The target was a YodC family protein from Aeromonas veronii.

Target sequence: MPFQIADSVQLRNEGPCMVVTKVLQNGKIACCWFDGRELQEEEYFSECLTSCEAIDANTRMLQAILYLNVNTI

Starting binder: SKELDKLVDQALKVGDQIQAAPGPNMELLLKLIKLFIQAFRVIKRLAKSPEESKQMAKEFVEKLLRAQPELAQIYLKIYAFVNAQ

Predicted structure:
């Protein structure tokens, strides 16, 4: 699987930048995002997704903190 | 709610500090994570139904999105990570 929980992903064609909430065994990725009015949740096949991850030092450090401190947060 | 509004204000101030910092700052990012976890706890304590919990979360995220959109994305990452545990 190319995606993990908390990754930022979007549909390949165009769409909101979403966050991965669950990696499912059937090849689907559960995603959530805020559309400005509602917290939305949807499942997509991983093939339909691409990364929209921000490439900056703060985002990289945040992800490192979350992965390293899973048992303390 | 007054508690959530206070947490929004605190998160926005931390966001300002993160943006002003000369580079990535672990202490500020930990502070932000703790604030958002506290927001999850406040919503869980005050909400009387799943519908109210969603509405309270929506309002919290909306305020972040309007002021500092990057904080809304960070909130969702922490939300996803906490719910996966």
């Amino acid at each position: 699987m190319p995606f993990q929980i908390a990754d930022s992903v979007q549909l390949r064609n165009e769409g909101p930048c979403m966050v991965v909430t669950k990696v499912l065994q059937n090849g689907k990725i559960a995603c959530c995002w805020f559309d400005g009015r509602e917290l939305q949740e949807e499942e997509y096949f991983s093939e339909c997704l691409t990364s929209c991850e921000a490439i900056d030092a703060n985002t990289r450090m945040l992800q490192a903190i979350l992965y390293l401190n899973v048992n303390t947060i | 709610s007054k508690e959530l509004d206070k947490l929004v204000d605190q998160a926005l101030k931390v966001g300002d500090q993160i943006q002003a910092a000369p580079g990535p700052n672990m202490e500020l990012l930990l502070k932000l994570i703790k604030l958002f976890i506290q927001a999850f706890r406040v919503i869980k304590r005050l909400a009387k139904s799943p519908e109210e919990s969603k509405q309270m979360a929506k309002e919290f995220v909306e305020k972040l999105l309007r002021a500092q959109p990057e904080l809304a994305q960070i909130y969702l990452k922490i939300y996803a990570f906490v719910n996966a545990q």

All structures and effects on binding described here were computed, and none was measured in an experiment.

## Round 1: positions 29, 73 and 80

With Leu29→Phe, Gln73→Arg and Ala80→Pro, the binder scored far below the starting design, which remained the template. The original residues had touched the target's Met61 and Ile65, hydrogen-bonded to its Ser8 and rested on its Thr21, respectively. The variant could not be placed reliably. A proline distorting binder helix 4 is a plausible cause, but it was not tested alone.

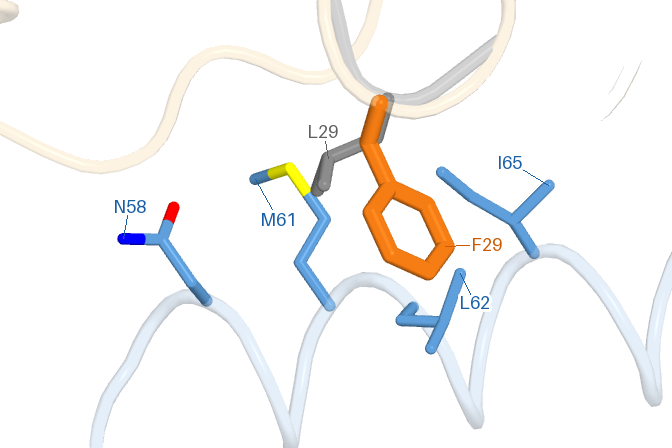
Leu29→Phe, overlaid on the template's pose, with the old side chain gray, the new one orange and target Asn58, Met61, Leu62 and Ile65 blue. Throughout, dashed lines are the polar contacts of just the one model drawn; a bond that most other predictions lack is treated as absent in the text.

## Round 2: positions 52, 55 and 81

Glu52→Asp, Gln55→Arg and Phe81→Tyr were strongly favored by the calculation, and all three entered the template. Tyr81 kept the phenylalanine's contacts with target Leu66 and Val70 but left Tyr67. Positions 52 and 55, in binder helix 3, had no lasting target contact before or after. Elsewhere, binder Leu29 gained target Leu62, binder Ile33 left target Ile65, and binder Lys58 moved from target Phe34 and Arg37 to Leu39. The gain may reflect this resettling, and no single swap can be credited.

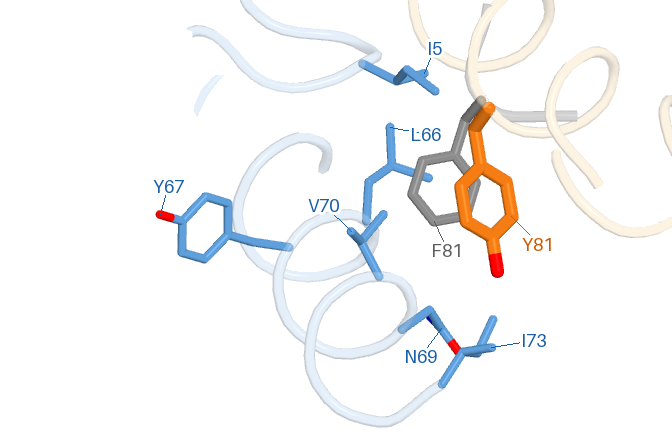
Phe81→Tyr beside target Leu66, Tyr67 and Val70.

## Round 3: positions 26, 56 and 78

Met26→Leu, Met56→Leu and Ile78→Leu made the design much less likely to bind, by the model, and were dropped. Binder Met26 had only grazed target Met61 and Ile65, binder Met56 had no regular contact, and binder Ile78 had lain against target Leu62. No dependable complex emerged, and the old contacts do not explain so large a loss from such mild swaps.

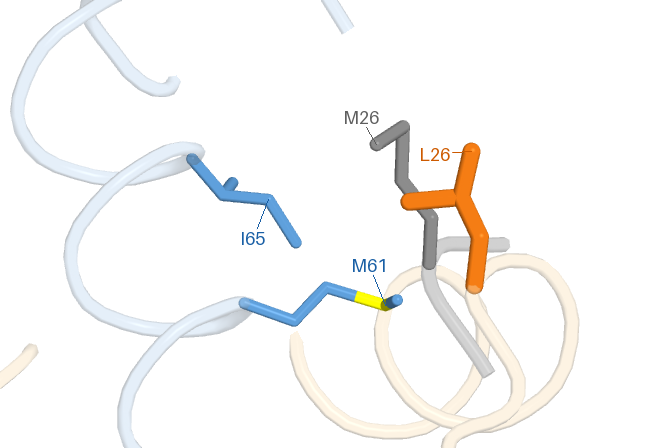
Met26→Leu near target Met61 and Ile65.

## Round 4: positions 29 and 74

The modelled interaction became far weaker with Leu29→Arg and Ile74→Lys, so the template stood. Binder Leu29 had covered Met61, Leu62 and Ile65 on the target's helix, and binder Ile74 had met Thr59 and Leu62 on the same helix. The variant's position was uncertain, probably because charged side chains are costly to bury against such a nonpolar surface.

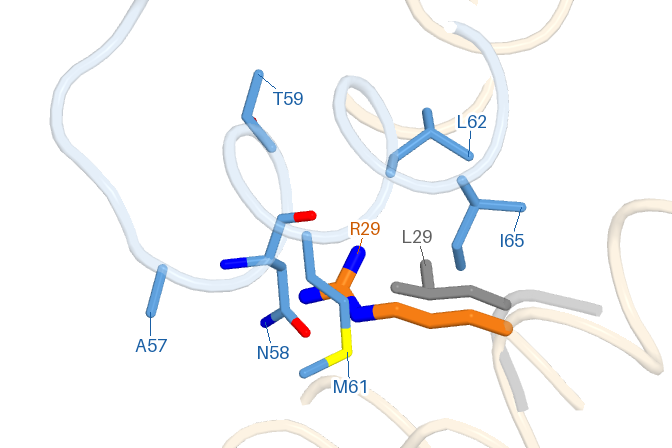
Leu29→Arg, overlaid on the template's pose, with target Met61, Leu62 and Ile65.

## Round 5: positions 61 and 81

Val61→Ile with Tyr81→Lys scored about level with the template and was not adopted. The larger Ile61 reached target Phe34. Lys81 still lay along target Leu66 and Val70 and added a hydrogen bond to the Leu66 backbone, suggesting that its long carbon chain could stand in for the ring. The salt bridge from binder Lys54 to target Glu41 disappeared without a net penalty.

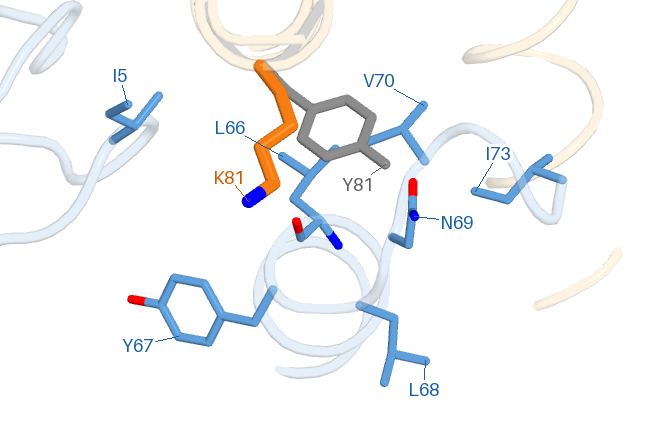
Tyr81→Lys beside target Leu66, Asn69 and Val70.

## Round 6: positions 25 and 73

Asn25→Tyr and Gln73→Trp were expected to leave affinity essentially unchanged, and neither was kept. In a binder loop, Tyr25 turned a glancing contact with target Asn58 into packing and a backbone hydrogen bond. Trp73 traded a hydrogen bond to the backbone of target Cys17 for contact with Asn58, Thr59 and Leu62. Losses nearby may have offset these gains, as binder Pro24 left target Ala57 and Asn58, and binder Leu29 left target Ile65.

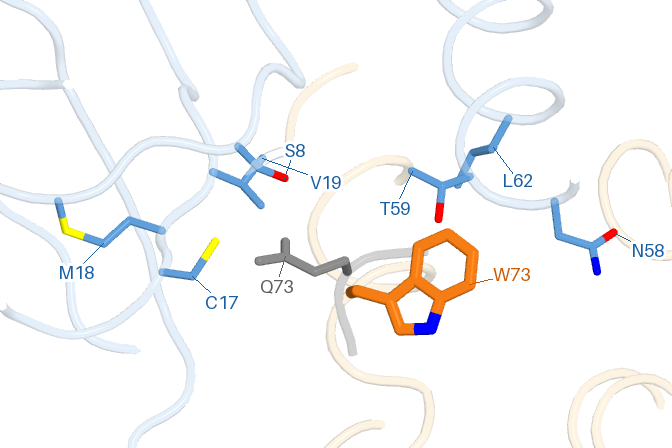
Gln73→Trp among target Ser8, Cys17, Asn58, Thr59 and Leu62.

## Round 7: positions 54 and 77

The calculation had no clear preference between the template and a variant with Lys54→Tyr and Lys77→Asn, so the template stayed. Tyr54 replaced the salt bridge to target Glu41 with a hydrogen bond and packing. Asn77 lost the lysine's polar links to target Ala6, Ser8 and Glu53, but still touched Val19 and Leu62 and hydrogen-bonded to Gln63. The lysine's elaborate network therefore seemed less important than it looked.

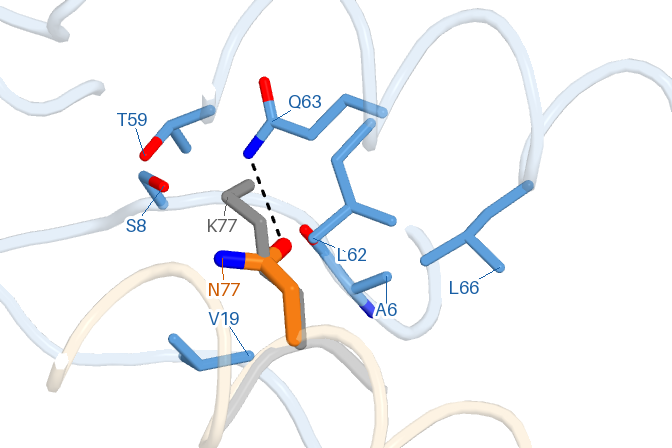
Lys77→Asn among target Ala6, Ser8, Val19, Leu62 and Gln63.

## Round 8: positions 77, 78 and 81

Lys77→Glu, Ile78→Val and Tyr81→Gln were heavily disfavored and were discarded. The model found no convincing arrangement for this altered helix 4. Glutamate could not donate the lysine's hydrogen bond to the backbone of target Ala6, and might have been repelled by target Glu53. The other swaps offered less nonpolar surface to target Leu62, Leu66 and Val70. Any of these effects could have contributed.

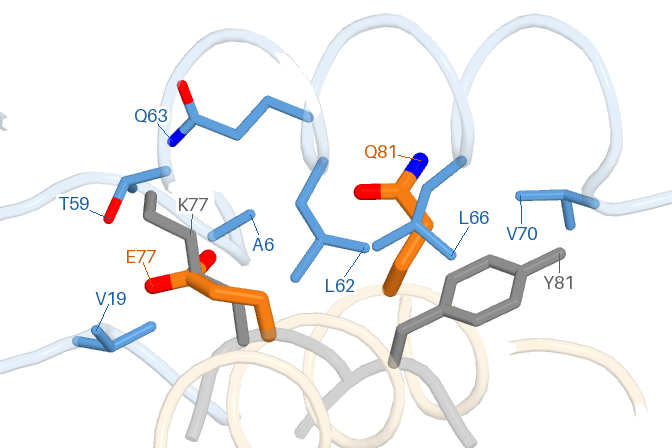
Lys77→Glu and Tyr81→Gln with target Ala6, Val19, Leu62, Leu66 and Val70.

## Round 9: positions 30 and 54

A large reduction in affinity was expected from Leu30→Ile and Lys54→Asn, and both were left behind. Ile30, in binder helix 2, made firmer contact with target Ile65, while the short Asn54 lost the salt bridge to target Glu41. That bridge had been dispensable in rounds 5 and 7, making it a weak explanation. A shift in fit may have mattered more, since binder Leu29 lost target Leu62 and binder Glu62 lost its hydrogen bond to the backbone of target Leu39.

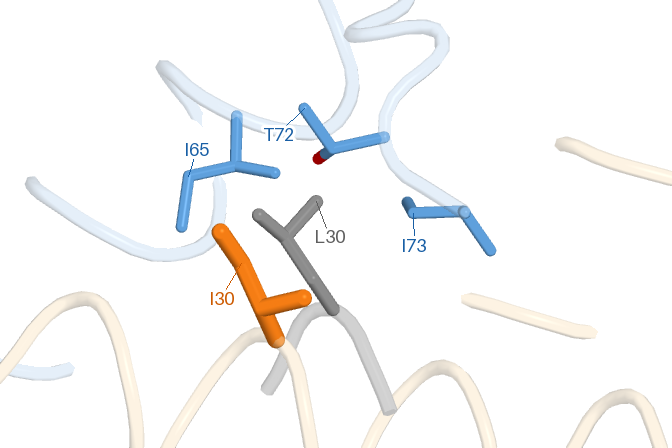
Leu30→Ile near target Ile65, Thr72 and Ile73.

## Round 10: positions 29 and 74

The variant carrying Leu29→Tyr and Ile74→Met scored far below the template and was set aside. Both original residues had pressed against the target's helix around Leu62, and no reliable binding mode was found without them. Unlike in round 4, neither replacement was charged, which suggests that this patch was also sensitive to side-chain size and shape.

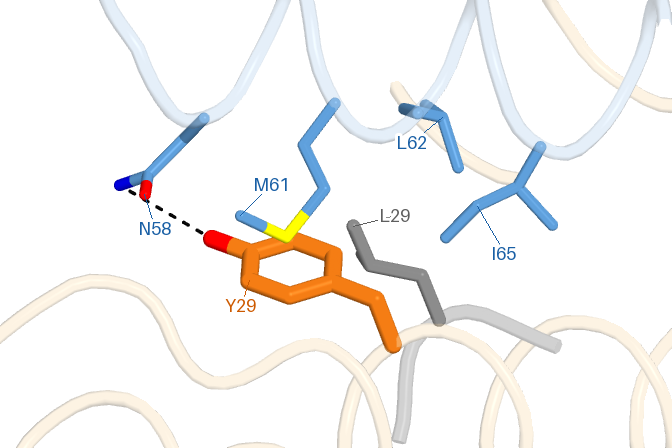
Leu29→Tyr facing target Asn58, Met61, Leu62 and Ile65.

## Round 11: positions 24, 29 and 54

Pro24→Ile, Leu29→Met and Lys54→Arg greatly weakened the modelled interaction, leaving the template in place. Ile24 retained target Ala57 and Met61 but lost Asn58. Met29 only brushed the target helix that leucine had covered, and Arg54 kept no lasting contact despite preserving the charge. Looser packing on that helix is a reasonable explanation, though removing the proline may also have loosened the binder's loop.

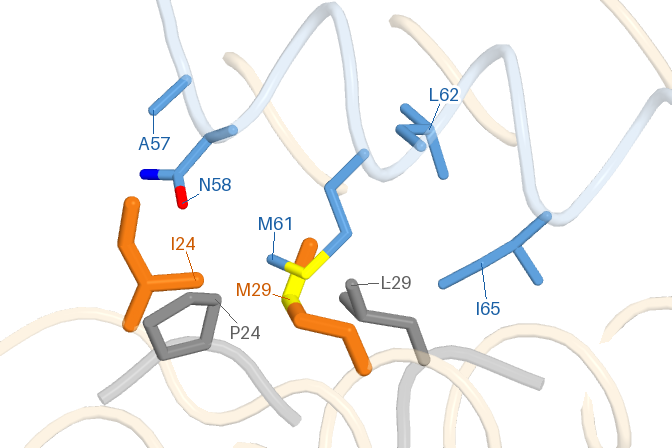
Pro24→Ile and Leu29→Met along target Ala57, Asn58, Met61, Leu62 and Ile65.

## Round 12: positions 7 and 83

Leu7→Ile and Asn83→Leu made the design more likely to bind, by the model, and it became the new template. Neither position, in binder helices 1 and 4 respectively, touched the target consistently before or after. Binder Gln73 gained a hydrogen bond to target Ser8, and binder Leu76 took over from Tyr79 in contacting target Cys32. The benefit was presumably indirect. Leucine suits a helix better than asparagine does, but the contacts do not establish a cause or separate the swaps.

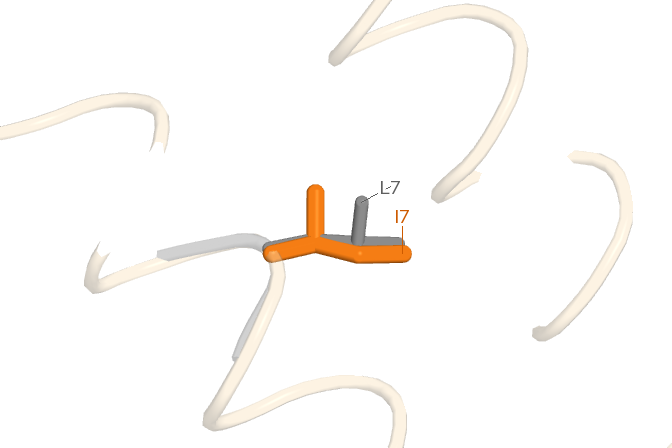
Leu7→Ile, with no target residue near enough to be shown.

## Round 13: positions 62 and 73

Predicted affinity hardly moved with Glu62→Ile and Gln73→Gly, and the round 12 template was retained. Ile62 removed a negative charge near target Glu38 and still touched target Leu39, though without the hydrogen bond to its backbone. Gly73 gave up the bonds to target Ser8 and Cys17. New salt bridges, from binder Lys58 to target Glu41 and binder Arg66 to target Glu38, may have compensated.

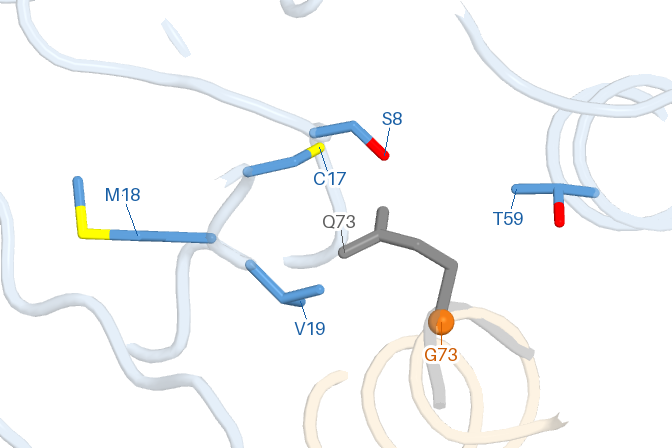
Gln73→Gly near target Ser8, Cys17 and Val19.

## Round 14: positions 12, 77 and 81

Leu12→Val, Lys77→Val and Tyr81→Lys scored on a par with the template and were not carried forward. Binder position 12 remained outside the interface. Val77 lost the lysine's hydrogen bonds but sat against target Val19, Leu62 and Gln63, while Lys81 preserved the contact with target Leu66. As in rounds 5 and 7, maintaining the packing seemed to matter more than the exact residue.

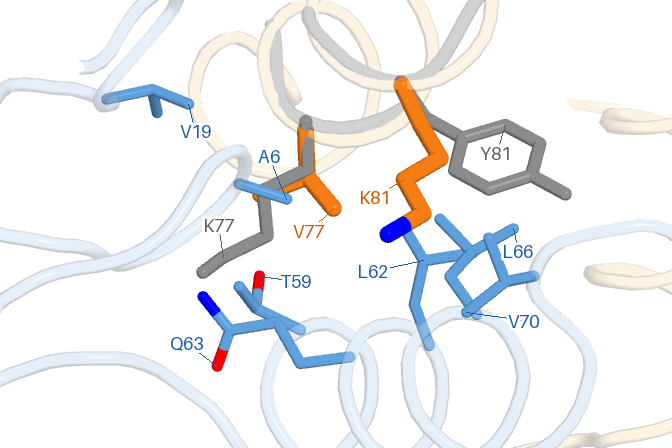
Lys77→Val and Tyr81→Lys with target Val19, Leu62, Gln63 and Leu66.

## Round 15: positions 55 and 81

Arg55→Gln and Tyr81→Phe, both returns to starting residues, were strongly disfavored and were rejected. Binder position 55 again had no stable target contact, and Phe81 touched target Val70 as well as Leu66, so the local contacts do not explain the drop. Farther away, binder Leu29 lost target Leu62 and binder Asn25 lost its backbone hydrogen bond to target Asn58. Together with round 2, this pointed to a role for Arg55, Tyr81 or both, since keeping binder Asp52 was not enough.

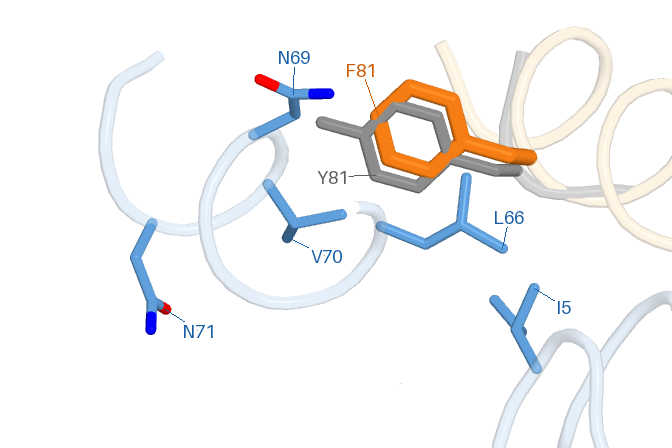
Tyr81→Phe beside target Ile5, Leu66 and Val70.

## Round 16: positions 62 and 76

By the model, binding became much less likely after Glu62→Ser and Leu76→His, and the template was unchanged. Binder Leu76 had nestled against Val19, Cys32 and Trp33 on the target's strands, while binder Glu62 had met target Glu38 and Leu39. The variant had no trustworthy placement. Because round 13 tolerated the loss of Glu62, a polar histidine on the nonpolar patch is the likelier cause, although serine was not tested separately.

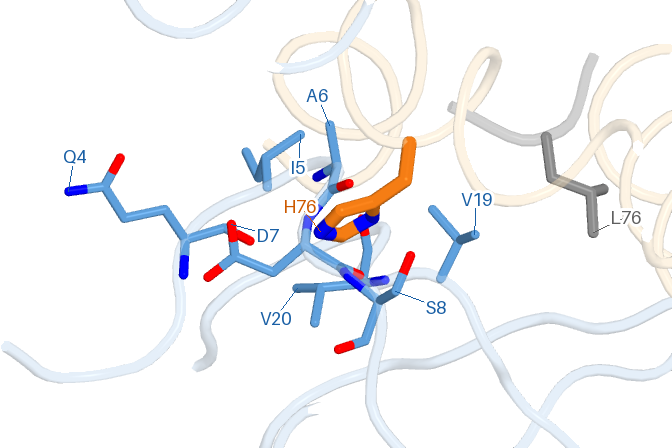
Leu76→His, overlaid on the template's pose, with target Ala6, Ser8, Val19 and Val20.

## Round 17: positions 33, 65 and 80

Ile33→Tyr, Leu65→Phe and Ala80→Leu were expected to reduce affinity sharply, and none was retained. Tyr33 lost the isoleucine's contacts with target Leu62 and Ile73. Binder Phe65 kept target Phe34 and added Gly36, while binder Leu80 spread from target Thr21 onto Ile5 and Ala6. The extra bulk may have disturbed the fit, because binder Leu29, Leu76 and Ala84 lost target Ile65, Cys32 and Ile5, respectively.

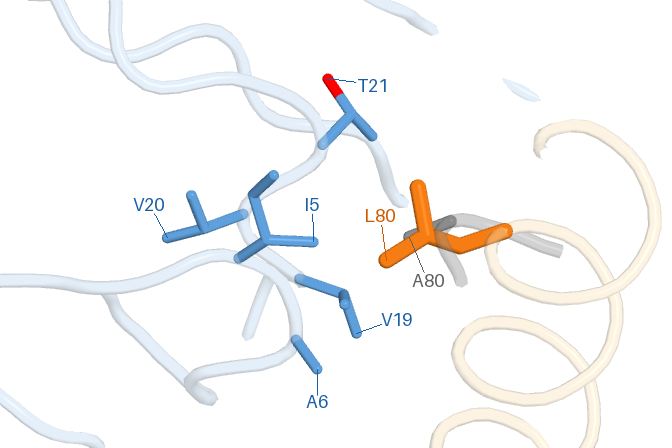
Ala80→Leu beside target Ile5, Ala6 and Thr21.

## Round 18: positions 37, 76 and 80

Ile37→Leu, Leu76→Ile and Ala80→His scored far below the template and were not taken up. Binder Ile37 had made no regular target contact, whereas binder Leu76 and Ala80 had lain on the target's strands. The model could not settle on a complex. Isoleucine's different branching may have fitted poorly against target Val19, Cys32 and Trp33, or histidine may have crowded target Thr21.

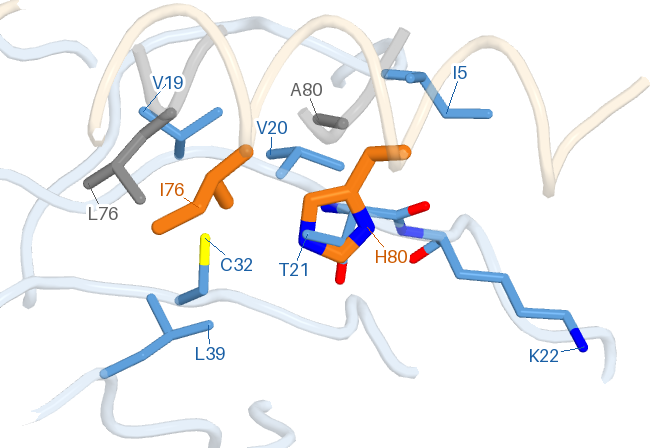
Leu76→Ile and Ala80→His, overlaid on the template's pose, with target Val19, Thr21 and Cys32.

## What this target wants

The best design was the round 12 template, which scored far above the start and carried Leu7→Ile, Glu52→Asp, Gln55→Arg, Phe81→Tyr and Asn83→Leu.

Final binder: SKELDKIVDQALKVGDQIQAAPGPNMELLLKLIKLFIQAFRVIKRLAKSPEDSKRMAKEFVEKLLRAQPELAQIYLKIYAYVLAQ

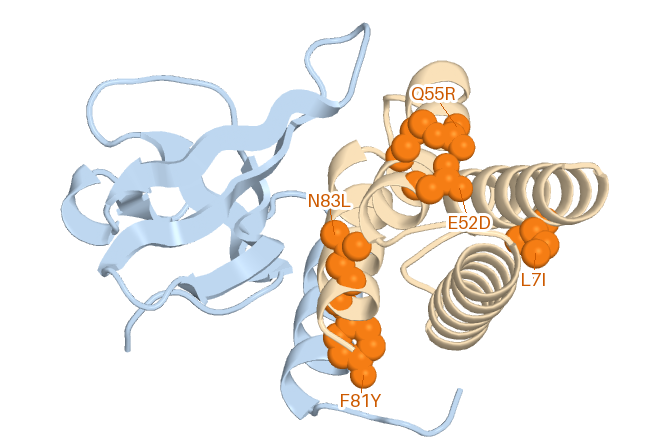
The final complex, with the target pale blue, the binder pale orange and the side chains that differ from the start as orange spheres.

The predictions favored closely fitting aliphatic side chains on two target surfaces. On the target's helix, Leu62 was surrounded by binder Leu29, Ile33, Ile74 and Ile78, and the Leu29 contact with it appeared in round 2 and vanished in the disfavored rounds 9, 11 and 15. On the target's strands, Val19, Cys32 and Trp33 met binder Leu76, Phe34 met binder Leu65, and Thr21 met the binder's small Ala80. Every variant that altered any of these binder residues scored far lower, though always with other swaps present. The calculations thus argued against charge or aromatic bulk at these sites, against replacing Ala80, and against assuming that leucine and isoleucine are interchangeable.

Polar contacts were more negotiable. Binder positions 54, 62, 73 and 77 each lost hydrogen bonds or salt bridges in variants that scored level with the template. Position 77 accepted lysine, asparagine or valine, all touching target Val19 and Leu62, while glutamate there remained suspect.

At binder position 81, the model accepted tyrosine or lysine against target Leu66, each offering a long nonpolar body and a polar tip. It favored keeping Arg55 with Tyr81, and Ile7 with Leu83. Of those binder residues only Tyr81 touched the target consistently, so the predictions also rewarded changes outside the interface, possibly through how they positioned the binder's helices.